The target was a MerR family transcriptional regulator, modelled with this sequence: MNITEEVSVRELQLFEPDPDAIYTIEAAANLAQVGRHRILVYYKQGLVSPVVAPECGGYYFNDEGVRTLRRIDYLHTNRGINLEGTRMILQLQNEVERLRSEVRFLLER

The starting binder was an antibody Fv, numbered sequentially along each chain: VH: QVQLQESGPGLVKPSETLSLTCAVSGYSISSGEYWGWIRQPPGKGLEWIGSISNSGRTYYNPSLKSRVTISVDTSKNQFSLKLSSVTAADTAVYYCAGYDFDYGVLQNWGQGTLVTVSS VL: QSVLTQPPSVSAAPGQKVTISCSGSSSLFGDEGASWYQQLPGTAPKLLIYDNNKRPSGIPDRFSGSKSGTSATLGITGLQTGDEADYYCGTVSEDYFAVFGGGTKLEIK

Backbone model:
């Protein structure tokens, strides 16, 4: 069930942001199309990190955080993978990216 | 259109088990992530009893958890509540409800069923 | 122990405006959004406001919500006799543990 049955096309257009921008949890939710509660669940499960410690200033995410939220939600919600499996897939994807970067560096000499 | 309907005995004797079932129509229970039970003693406020995921993971109100069992039957599109060792304090209207996936609010409610605990 | 505090009652005349307050601790109300439920006499609660200030489809815009820090407010304008009900604020934990205020009875005089 989904309380927000309408899709906000305006938020989709805002997904192409400045890479140095930071977003409130509300703005990140709109950009990633993931509700506030889900973002907090993903954060507390260690799947995504805000750019600053939240204890005193709230939750803020950068562009990488928004992309991570989209990736987590795709794996978990769309593909039905539990959060532990999602963590493992994200870790493997990050390792693949790291190894690809290392290969490019070594090939460029 | 999603509809939830509680069913079960309206009268339960003290020390026995209260047993209710929530039938979900217009929506597959396995498409929602969480489902919940809430109660309201006559003239009083709302009290959350517990929730269950479509895979069977449960969370219970700590004040009730020793007596509560919530279960889901996806093949019947139903979920259920059992509350053991009831007393007069368990007399209440019992609601089943469905959670909104993104915001965790209780979007869809059953109409409620009164359960009276009396000898 | 209700962790969300609401006044037990408020009253106003038809056509007027009323606000209902809800306060809680920062650990409860700091991260998650506030919600509001209307319970008409003899009926089940109905979601009125979610994520602080959003309305589900079908809820008229004379119902509004806001949240600042650990305090949330429900506003109702253009009061009608059909608005006489109990109003509950609420929030949710990561485990879908619902938390409700004690409720506020709105009397239309």
């Amino acid at each position: 069930m989904n309380i927000t049955e309408e899709v906000s096309v305006r938020e989709l257009q805002l997904f192409e942001p400045d890479p140095d921008a930071i977003y409130t949890i509300e703005a990140a939710a709109n950009l990633a199309q993931v509700g506030r509660h889900r973002i907090l669940v993903y954060y507390k499960q260690g799947l995504v990190s805000p750019v600053v410690a939240p204890e005193c200033g709230g939750y803020y995410f950068n562009d990488e955080g928004v992309r991570t939220l989209r990736r987590i939600d795709y794996l978990h919600t769309n593909r039905g993978i539990n959060l532990e499996g999602t963590r493992m897939i994200l870790q493997l994807q990050n390792e693949v990216e790291r190894l690809r970067s290392e290969v490019r560096f070594l090939l460029e000499r | 259109q999603v509809q939830l309907q509680e069913s079960g005995p309206g009268l339960v004797k003290p020390s026995e088990t209260l047993s209710l079932t929530c039938a979900v129509s217009g929506y597959s229970i396995s498409s929602g992530e969480y489902w919940g039970w809430i109660r309201q003693p006559p003239g009083k406020g709302l009290e959350w009893i517990g929730s269950i995921s479509n895979s069977g993971r449960t969370y219970y109100n700590p004040s009730l958890k020793s007596r509560v069992t919530i279960s889901v039957d996806t093949s019947k599109n139903q979920f259920s509540l059992k509350l053991s060792s009831v007393t007069a304090a368990d007399t209440a209207v019992y609601y089943c409800a469905g959670y909104d996936f993104d915001y965790g609010v209780l979007q869809n409610w059953g109409q409620g069923t009164l359960v009276t605990v009396s000898s | 122990q209700s962790v969300l505090t609401q006044p037990p009652s408020v009253s106003a005349a038809p056509g007027q405006k009323v606000t209902i307050s809800c306060s809680g601790s920062s650990s409860l109300f700091g991260d998650e959004g506030a919600s509001w439920y209307q319970q008409l006499p003899g009926t089940a609660p109905k979601l009125l406001i979610y994520d602080n200030n959003k309305r589900p489809s079908g809820i008229p815009d004379r119902f509004s919500g806001s949240k600042s820090g650990t305090s949330a407010t429900l506003g109702i304008t253009g009061l009608q006799t059909g608005d006489e009900a109990d109003y509950y604020c609420g929030t949710v934990s990561e485990d879908y543990f619902a938390v409700f205020g004690g409720g506020t009875k709105l009397e239309i005089k």

All structures and changes in binding described here were predicted by computer, and none was measured in the laboratory.

The first design carried heavy-chain R57→Y in CDR-H2, where the arginine had no lasting contact with the target. For this variant, binding probably deteriorated relative to the starting antibody, which remained the reference, the best design so far. The variant could not be placed reliably on the target, and the contacts did not explain the loss.

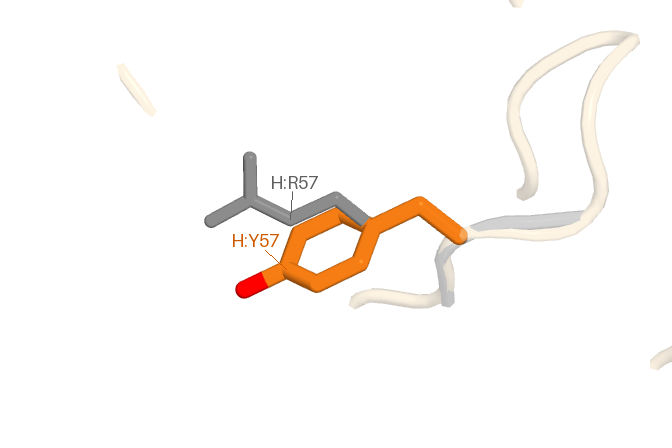
Heavy-chain R57→Y is overlaid on the reference pose, with the old side chain gray and the new one orange; target residues, blue in other close-ups, are too distant to appear. Here and below, any dashes link polar atoms that lie close in one sampled model; some don't hold up in repeat predictions, and the text doesn't count them.

Light-chain D51→V replaced a CDR-L2 aspartate that formed a salt bridge with target R36. The result was predicted to be a worse binder, and no dependable model of its complex emerged. Valine cannot pair with a positive charge, so the edit probably deprived the arginine of a useful partner.

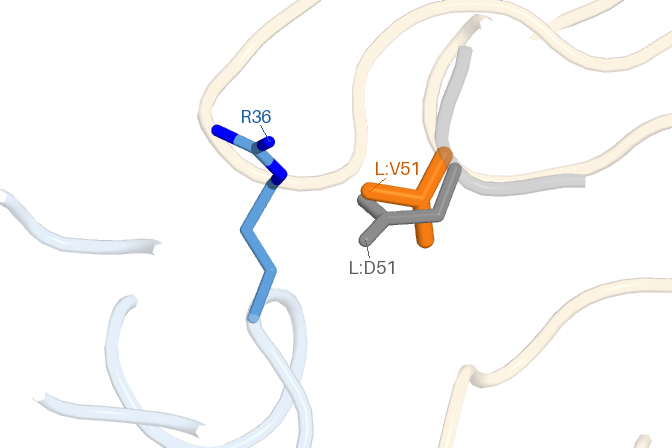
Light-chain D51→V is shown in the reference pose beside target R36.

Light-chain Y96→S shortened a CDR-L3 side chain that rested against target H37. Predicted affinity declined steeply from that of the reference, and the binding mode became uncertain. Serine was perhaps too small to preserve the histidine contact or the shape of the loop in this setting.

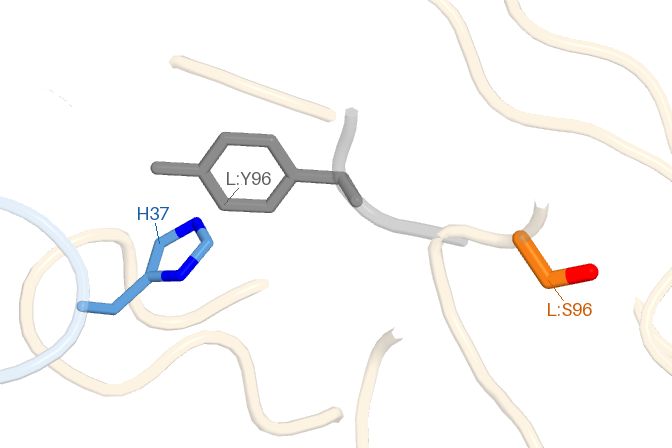
Light-chain Y96→S is shown in the reference pose beside target H37.

Light-chain Y50→F removed the hydroxyl from a framework tyrosine that made no consistent contact with the target. Introduced into the reference, the edit produced a predicted gain in binding, and this design became the new reference. The phenylalanine lay against target I3 and E5. Nearby, light-chain K54 came to touch target E5, while light-chain R55 met target E6 and formed a hydrogen bond with it, backbone to backbone. A ring without a hydroxyl is easier to bury beside an isoleucine, which may have helped the target's N-terminal segment settle along the light chain.

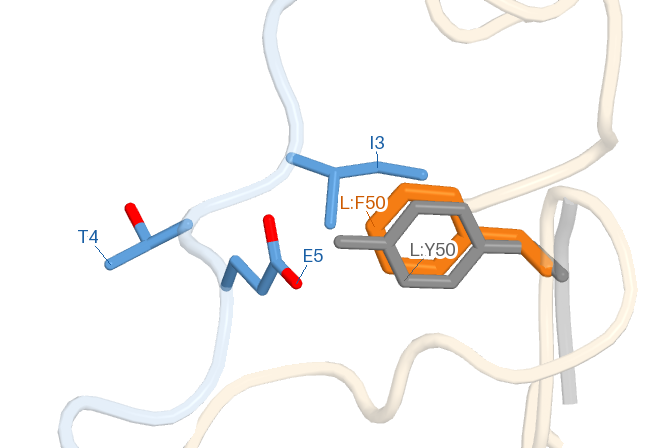
Light-chain Y50→F is shown with target I3, T4 and E5.

Heavy-chain D102→L altered a closely engaged residue of CDR-H3. The aspartate touched target G35 and R38, hydrogen-bonded to the backbone of the former and formed a salt bridge with the latter. Its own backbone bonded to those of target H37 and R38. Predicted affinity after the edit was greatly reduced, and no reliable arrangement of the complex was found. Leucine branches much as aspartate does, but its side chain offers neither charge nor hydrogen bonds, suggesting that shape alone was insufficient.

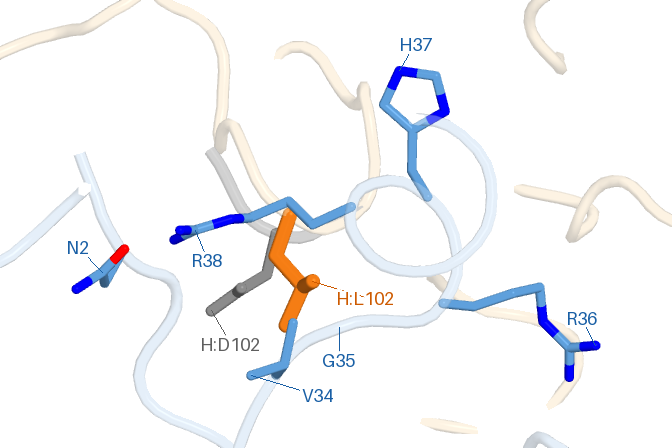
Heavy-chain D102→L is overlaid on the reference pose among target N2 and V34 through R38.

Heavy-chain Y99→R replaced a CDR-H3 tyrosine that only grazed target M1. Placed in the reference, the arginine seemed highly unfavorable to modelled binding, and its contacts could not be established. So faint an original contact did not account for the loss. The ring may have supported the loop, or the added positive charge may have been unwelcome near a target surface bearing R36 and R38.

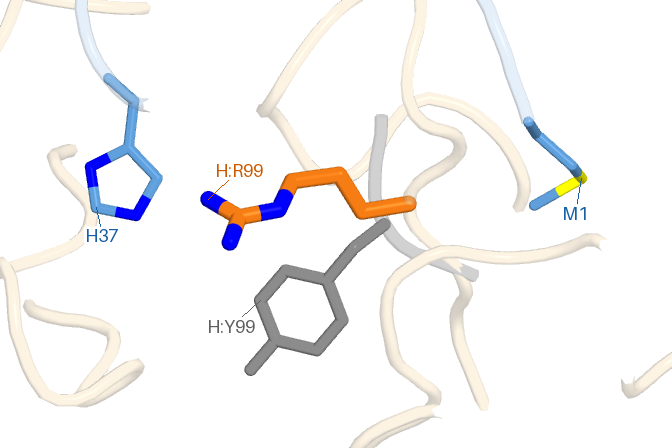
Heavy-chain Y99→R is shown in the reference pose with target M1 and H37.

Heavy-chain D102→F put an aromatic ring in place of the carboxylate that engaged target G35 and R38. For this variant, binding probably deteriorated severely, and the prediction settled on no clear complex. Phenylalanine, like leucine, could supply neither the salt bridge nor the side-chain hydrogen bond, and a larger nonpolar surface apparently offered no compensation.

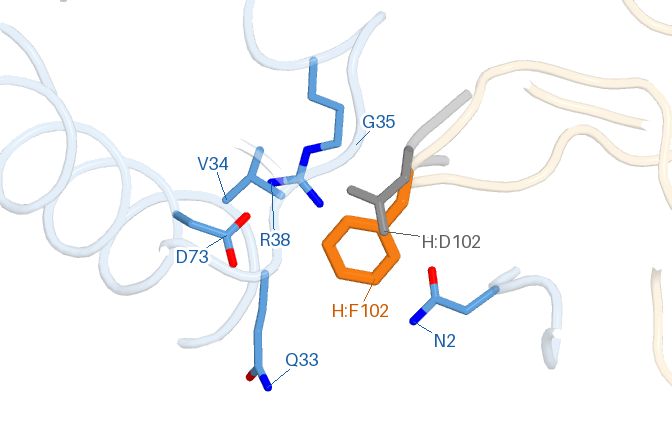
Heavy-chain D102→F is overlaid on the reference pose among target N2, Q33, V34, G35, R38 and D73.

Heavy-chain Q107→T shortened a CDR-H3 residue that touched target I3. This design was probably a better binder and became the reference, carrying light-chain F50 with it. The threonine itself had no persistent target contact in this model. Elsewhere, heavy-chain F101 gained contacts with target H37 and V41, and heavy-chain D102 gained a backbone hydrogen bond with target R36. Hydrogen bonds from heavy-chain Y27 to target M1 and from heavy-chain E33 to target H76 disappeared, as did the contact of light-chain F50 with target E5. The benefit was therefore likely indirect: the β-branched threonine may have favored a loop conformation that fitted the target helix better.

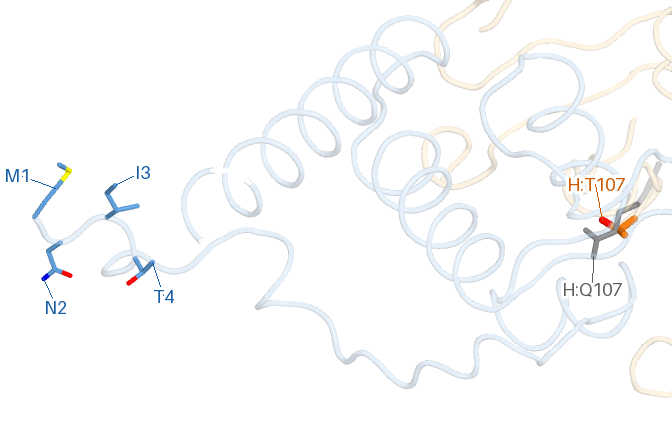
Heavy-chain Q107→T is shown with target M1, N2, I3 and T4.

Light-chain D51→P replaced the aspartate that still paired with target R36. Predicted affinity fell far below that of the reference, and the antibody's position was left unresolved. As with valine, the missing charge was a likely cause, and proline may also have strained the CDR-L2 backbone.

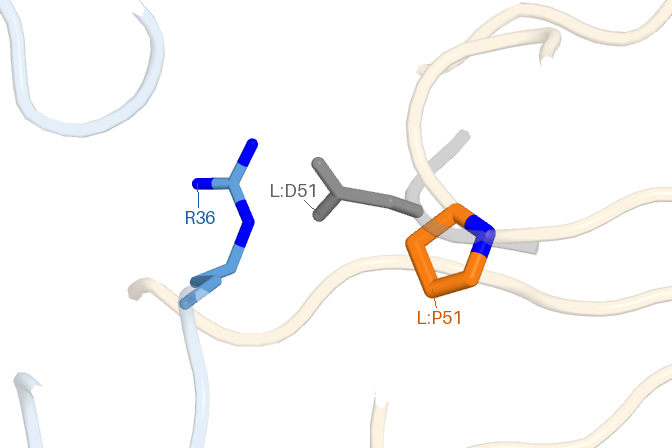
Light-chain D51→P is shown in the reference pose beside target R36.

Heavy-chain F101→L exchanged the CDR-H3 ring lying across target H37, R38 and V41 for a smaller aliphatic group. Introduced into the reference, it produced a large predicted loss in binding, with no trustworthy geometry for the complex. Because leucine is also hydrophobic, the site probably depended on the breadth and flatness of the ring.

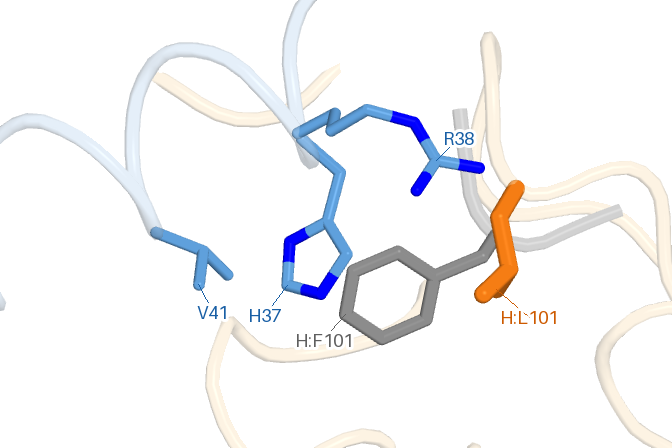
Heavy-chain F101→L is shown in the reference pose with target H37, R38 and V41.

Light-chain G33→D added an acidic side chain to CDR-L1, where glycine made only glancing contact with target R36. Computed affinity after the edit was sharply reduced, and no new contacts could be assigned with confidence. Any attraction to the arginine was apparently outweighed, perhaps by crowding or by the loss of a backbone conformation that glycine adopts easily.

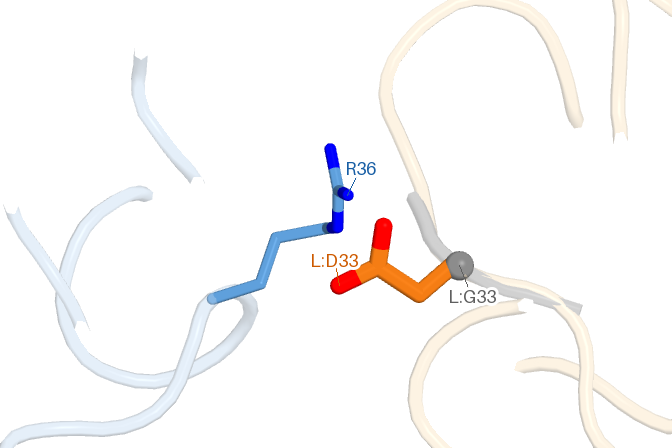
Light-chain G33→D is shown in the reference pose beside target R36.

Light-chain D31→Y enlarged a CDR-L1 residue that touched target L40 and Y59 and hydrogen-bonded to the latter. In the prediction, the edit appeared strongly unfavorable to binding. The new tyrosine lay against target G58 and Y59 and hydrogen-bonded to the backbone of target P54, while its own backbone bonded to target R36. Light-chain Y96 also regained contact with target H37. These additions seemingly did not repay the loss of the aspartate's charge and its bond to target Y59, showing that new contacts need not mean stronger predicted binding.

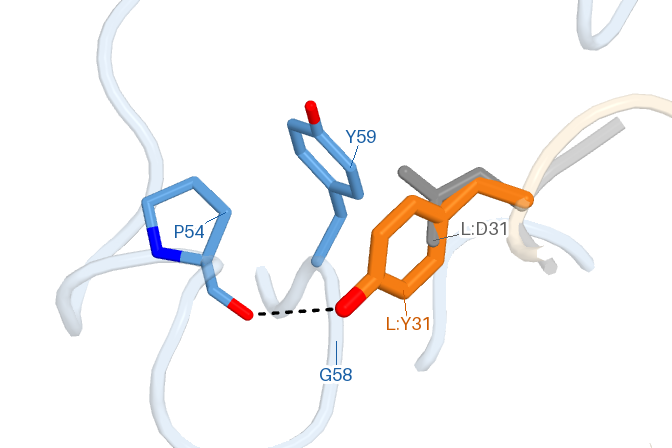
Light-chain D31→Y is shown with target P54, G58 and Y59, with the earlier binder overlaid on the variant's pose.

Light-chain E32→R reversed the charge of a CDR-L1 glutamate that hydrogen-bonded to target H37 and leaned against both it and L40. For this variant, binding probably deteriorated greatly, and no bound orientation was well supported. Arginine's side chain cannot accept a hydrogen bond as glutamate's does, and it may also have been repelled by the target's nearby arginines.

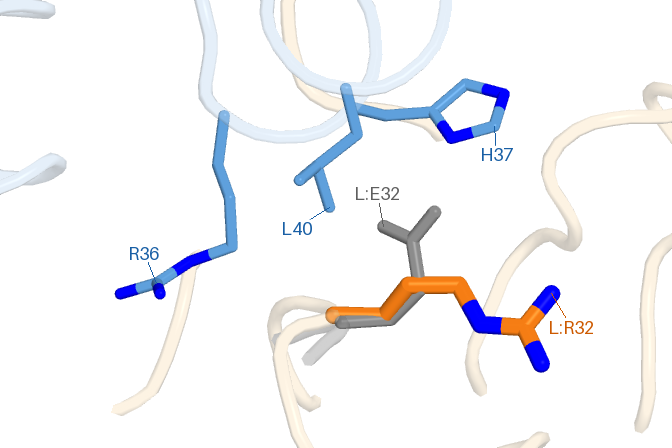
Light-chain E32→R is shown in the reference pose with target R36, H37 and L40.

Light-chain D31→N substituted a neutral amide for the carboxylate beside target L40 and Y59. The design was predicted to be a much worse binder, and its interface remained undefined. Asparagine keeps nearly the same size and can still form hydrogen bonds, so the result pointed to a need for the charged group itself.

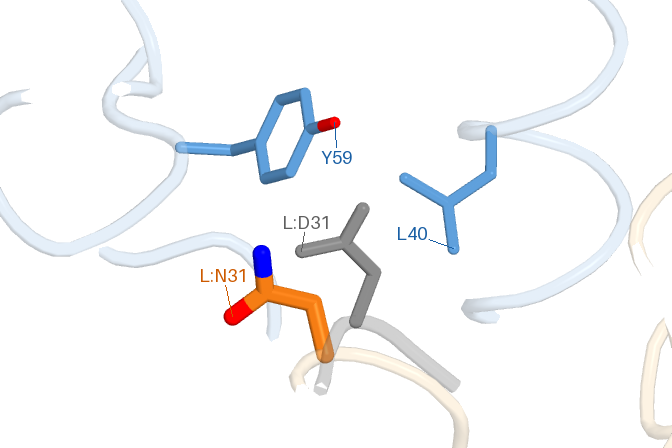
Light-chain D31→N is shown in the reference pose with target L40 and Y59.

Heavy-chain D102→T placed a small polar residue where aspartate bonded to the target backbone from G35 to H37 and paired with target R38. Expected affinity declined markedly from the reference, and no credible complex was obtained. Taken with the leucine and phenylalanine variants, this suggested that even a hydroxyl could not replace the carboxylate. Aspartate is well suited to the start of a helix, where exposed backbone amides favor a negative charge, and here it could reach an arginine as well.

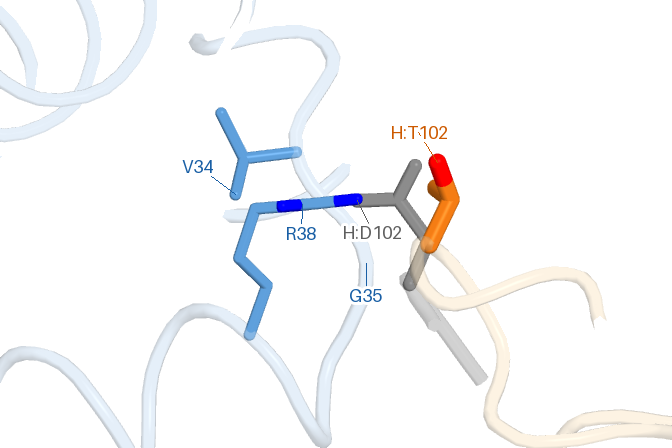
Heavy-chain D102→T is shown in the reference pose with target V34, G35 and R38.

Light-chain G33→S gave a small, neutral side chain to the position that brushed target R36. Introduced into the reference, it produced a heavy loss in predicted binding and left the antibody's placement in doubt. Since serine and aspartate both fared poorly, limited space or backbone geometry was a likelier explanation than charge.

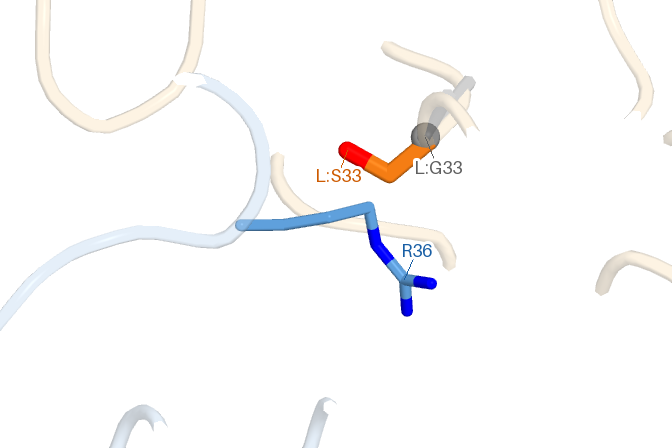
Light-chain G33→S is shown in the reference pose beside target R36.

Light-chain D31→V made a nonpolar residue of the aspartate that touched target L40 and bonded to target Y59. Predicted affinity after the edit was much reduced, and the model gave no dependable contacts. Although valine might suit a neighboring leucine, it lacked the carboxylate, as tyrosine and asparagine had, and this was plausibly their common defect.

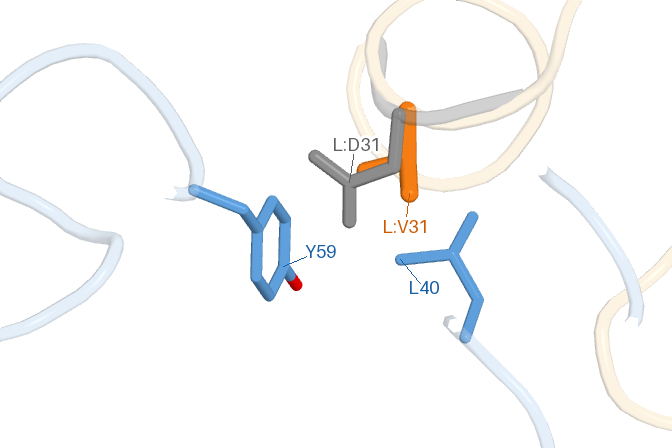
Light-chain D31→V is shown in the reference pose with target L40 and Y59.

Light-chain Y96→T replaced the CDR-L3 tyrosine, which in the current reference no longer held a stable contact with the target. The edit seemed favorable to predicted binding and was kept. Threonine made no lasting contact either, so direct interactions did not explain the gain. Serine had fared badly here, but in the starting antibody, where the ring still touched target H37. Either the ring had since become dispensable, or threonine may have supported the loop better than serine; the designs did not separate these possibilities.

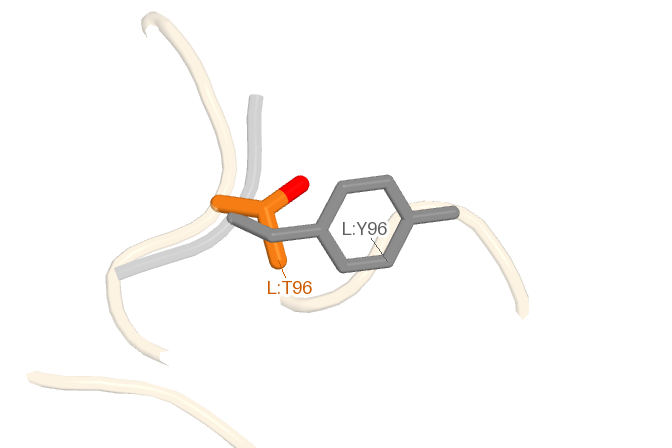
Light-chain Y96→T is shown with the earlier binder overlaid on the variant's pose and no target residue near enough to draw.

The best design combined heavy-chain Q107→T with light-chain Y50→F and Y96→T, and was predicted to bind far better than the starting antibody. Its sequence was: VH: QVQLQESGPGLVKPSETLSLTCAVSGYSISSGEYWGWIRQPPGKGLEWIGSISNSGRTYYNPSLKSRVTISVDTSKNQFSLKLSSVTAADTAVYYCAGYDFDYGVLTNWGQGTLVTVSS VL: QSVLTQPPSVSAAPGQKVTISCSGSSSLFGDEGASWYQQLPGTAPKLLIFDNNKRPSGIPDRFSGSKSGTSATLGITGLQTGDEADYYCGTVSEDTFAVFGGGTKLEIK

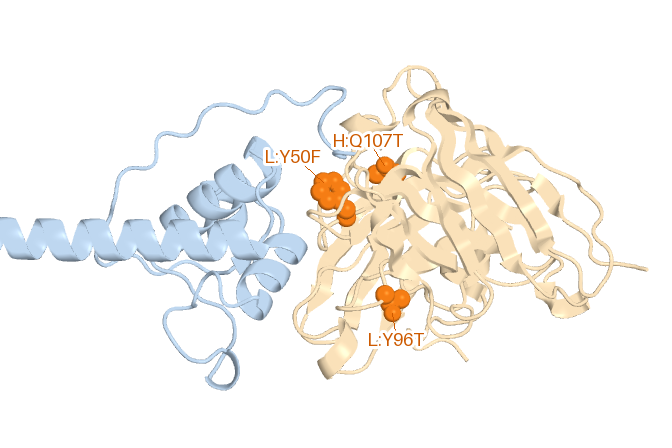
The final complex is shown with the target pale blue, the binder pale orange and the side chains that differ from the start as orange spheres.

The final interface was modelled with confidence, and the predictions favored acidic side chains arranged around the target helix beginning at R36. Heavy-chain D102 engaged the start of that helix and target R38, while light-chain D51, E32 and D31 paired with target R36, H37 and Y59, respectively. Alongside these, the predictions preferred an aromatic ring at heavy-chain 101, spanning target H37, R38 and V41, and glycine at light-chain 33.

The target's N-terminus offered a second, more hydrophobic site. Target I3 lay among light-chain L47, F50 and P56 and heavy-chain D100, V105 and T107, the last of which did touch it in the final model. Target M1 formed a backbone hydrogen bond with heavy-chain Y99. Phenylalanine was favored at light-chain 50, and threonine at heavy-chain 107 and light-chain 96, the threonines possibly for their effect on loop shape. The predictions argued against neutralizing or reversing the acids around the helix, shrinking heavy-chain F101 to leucine, placing arginine at heavy-chain 99, or adding even a small side chain to light-chain G33.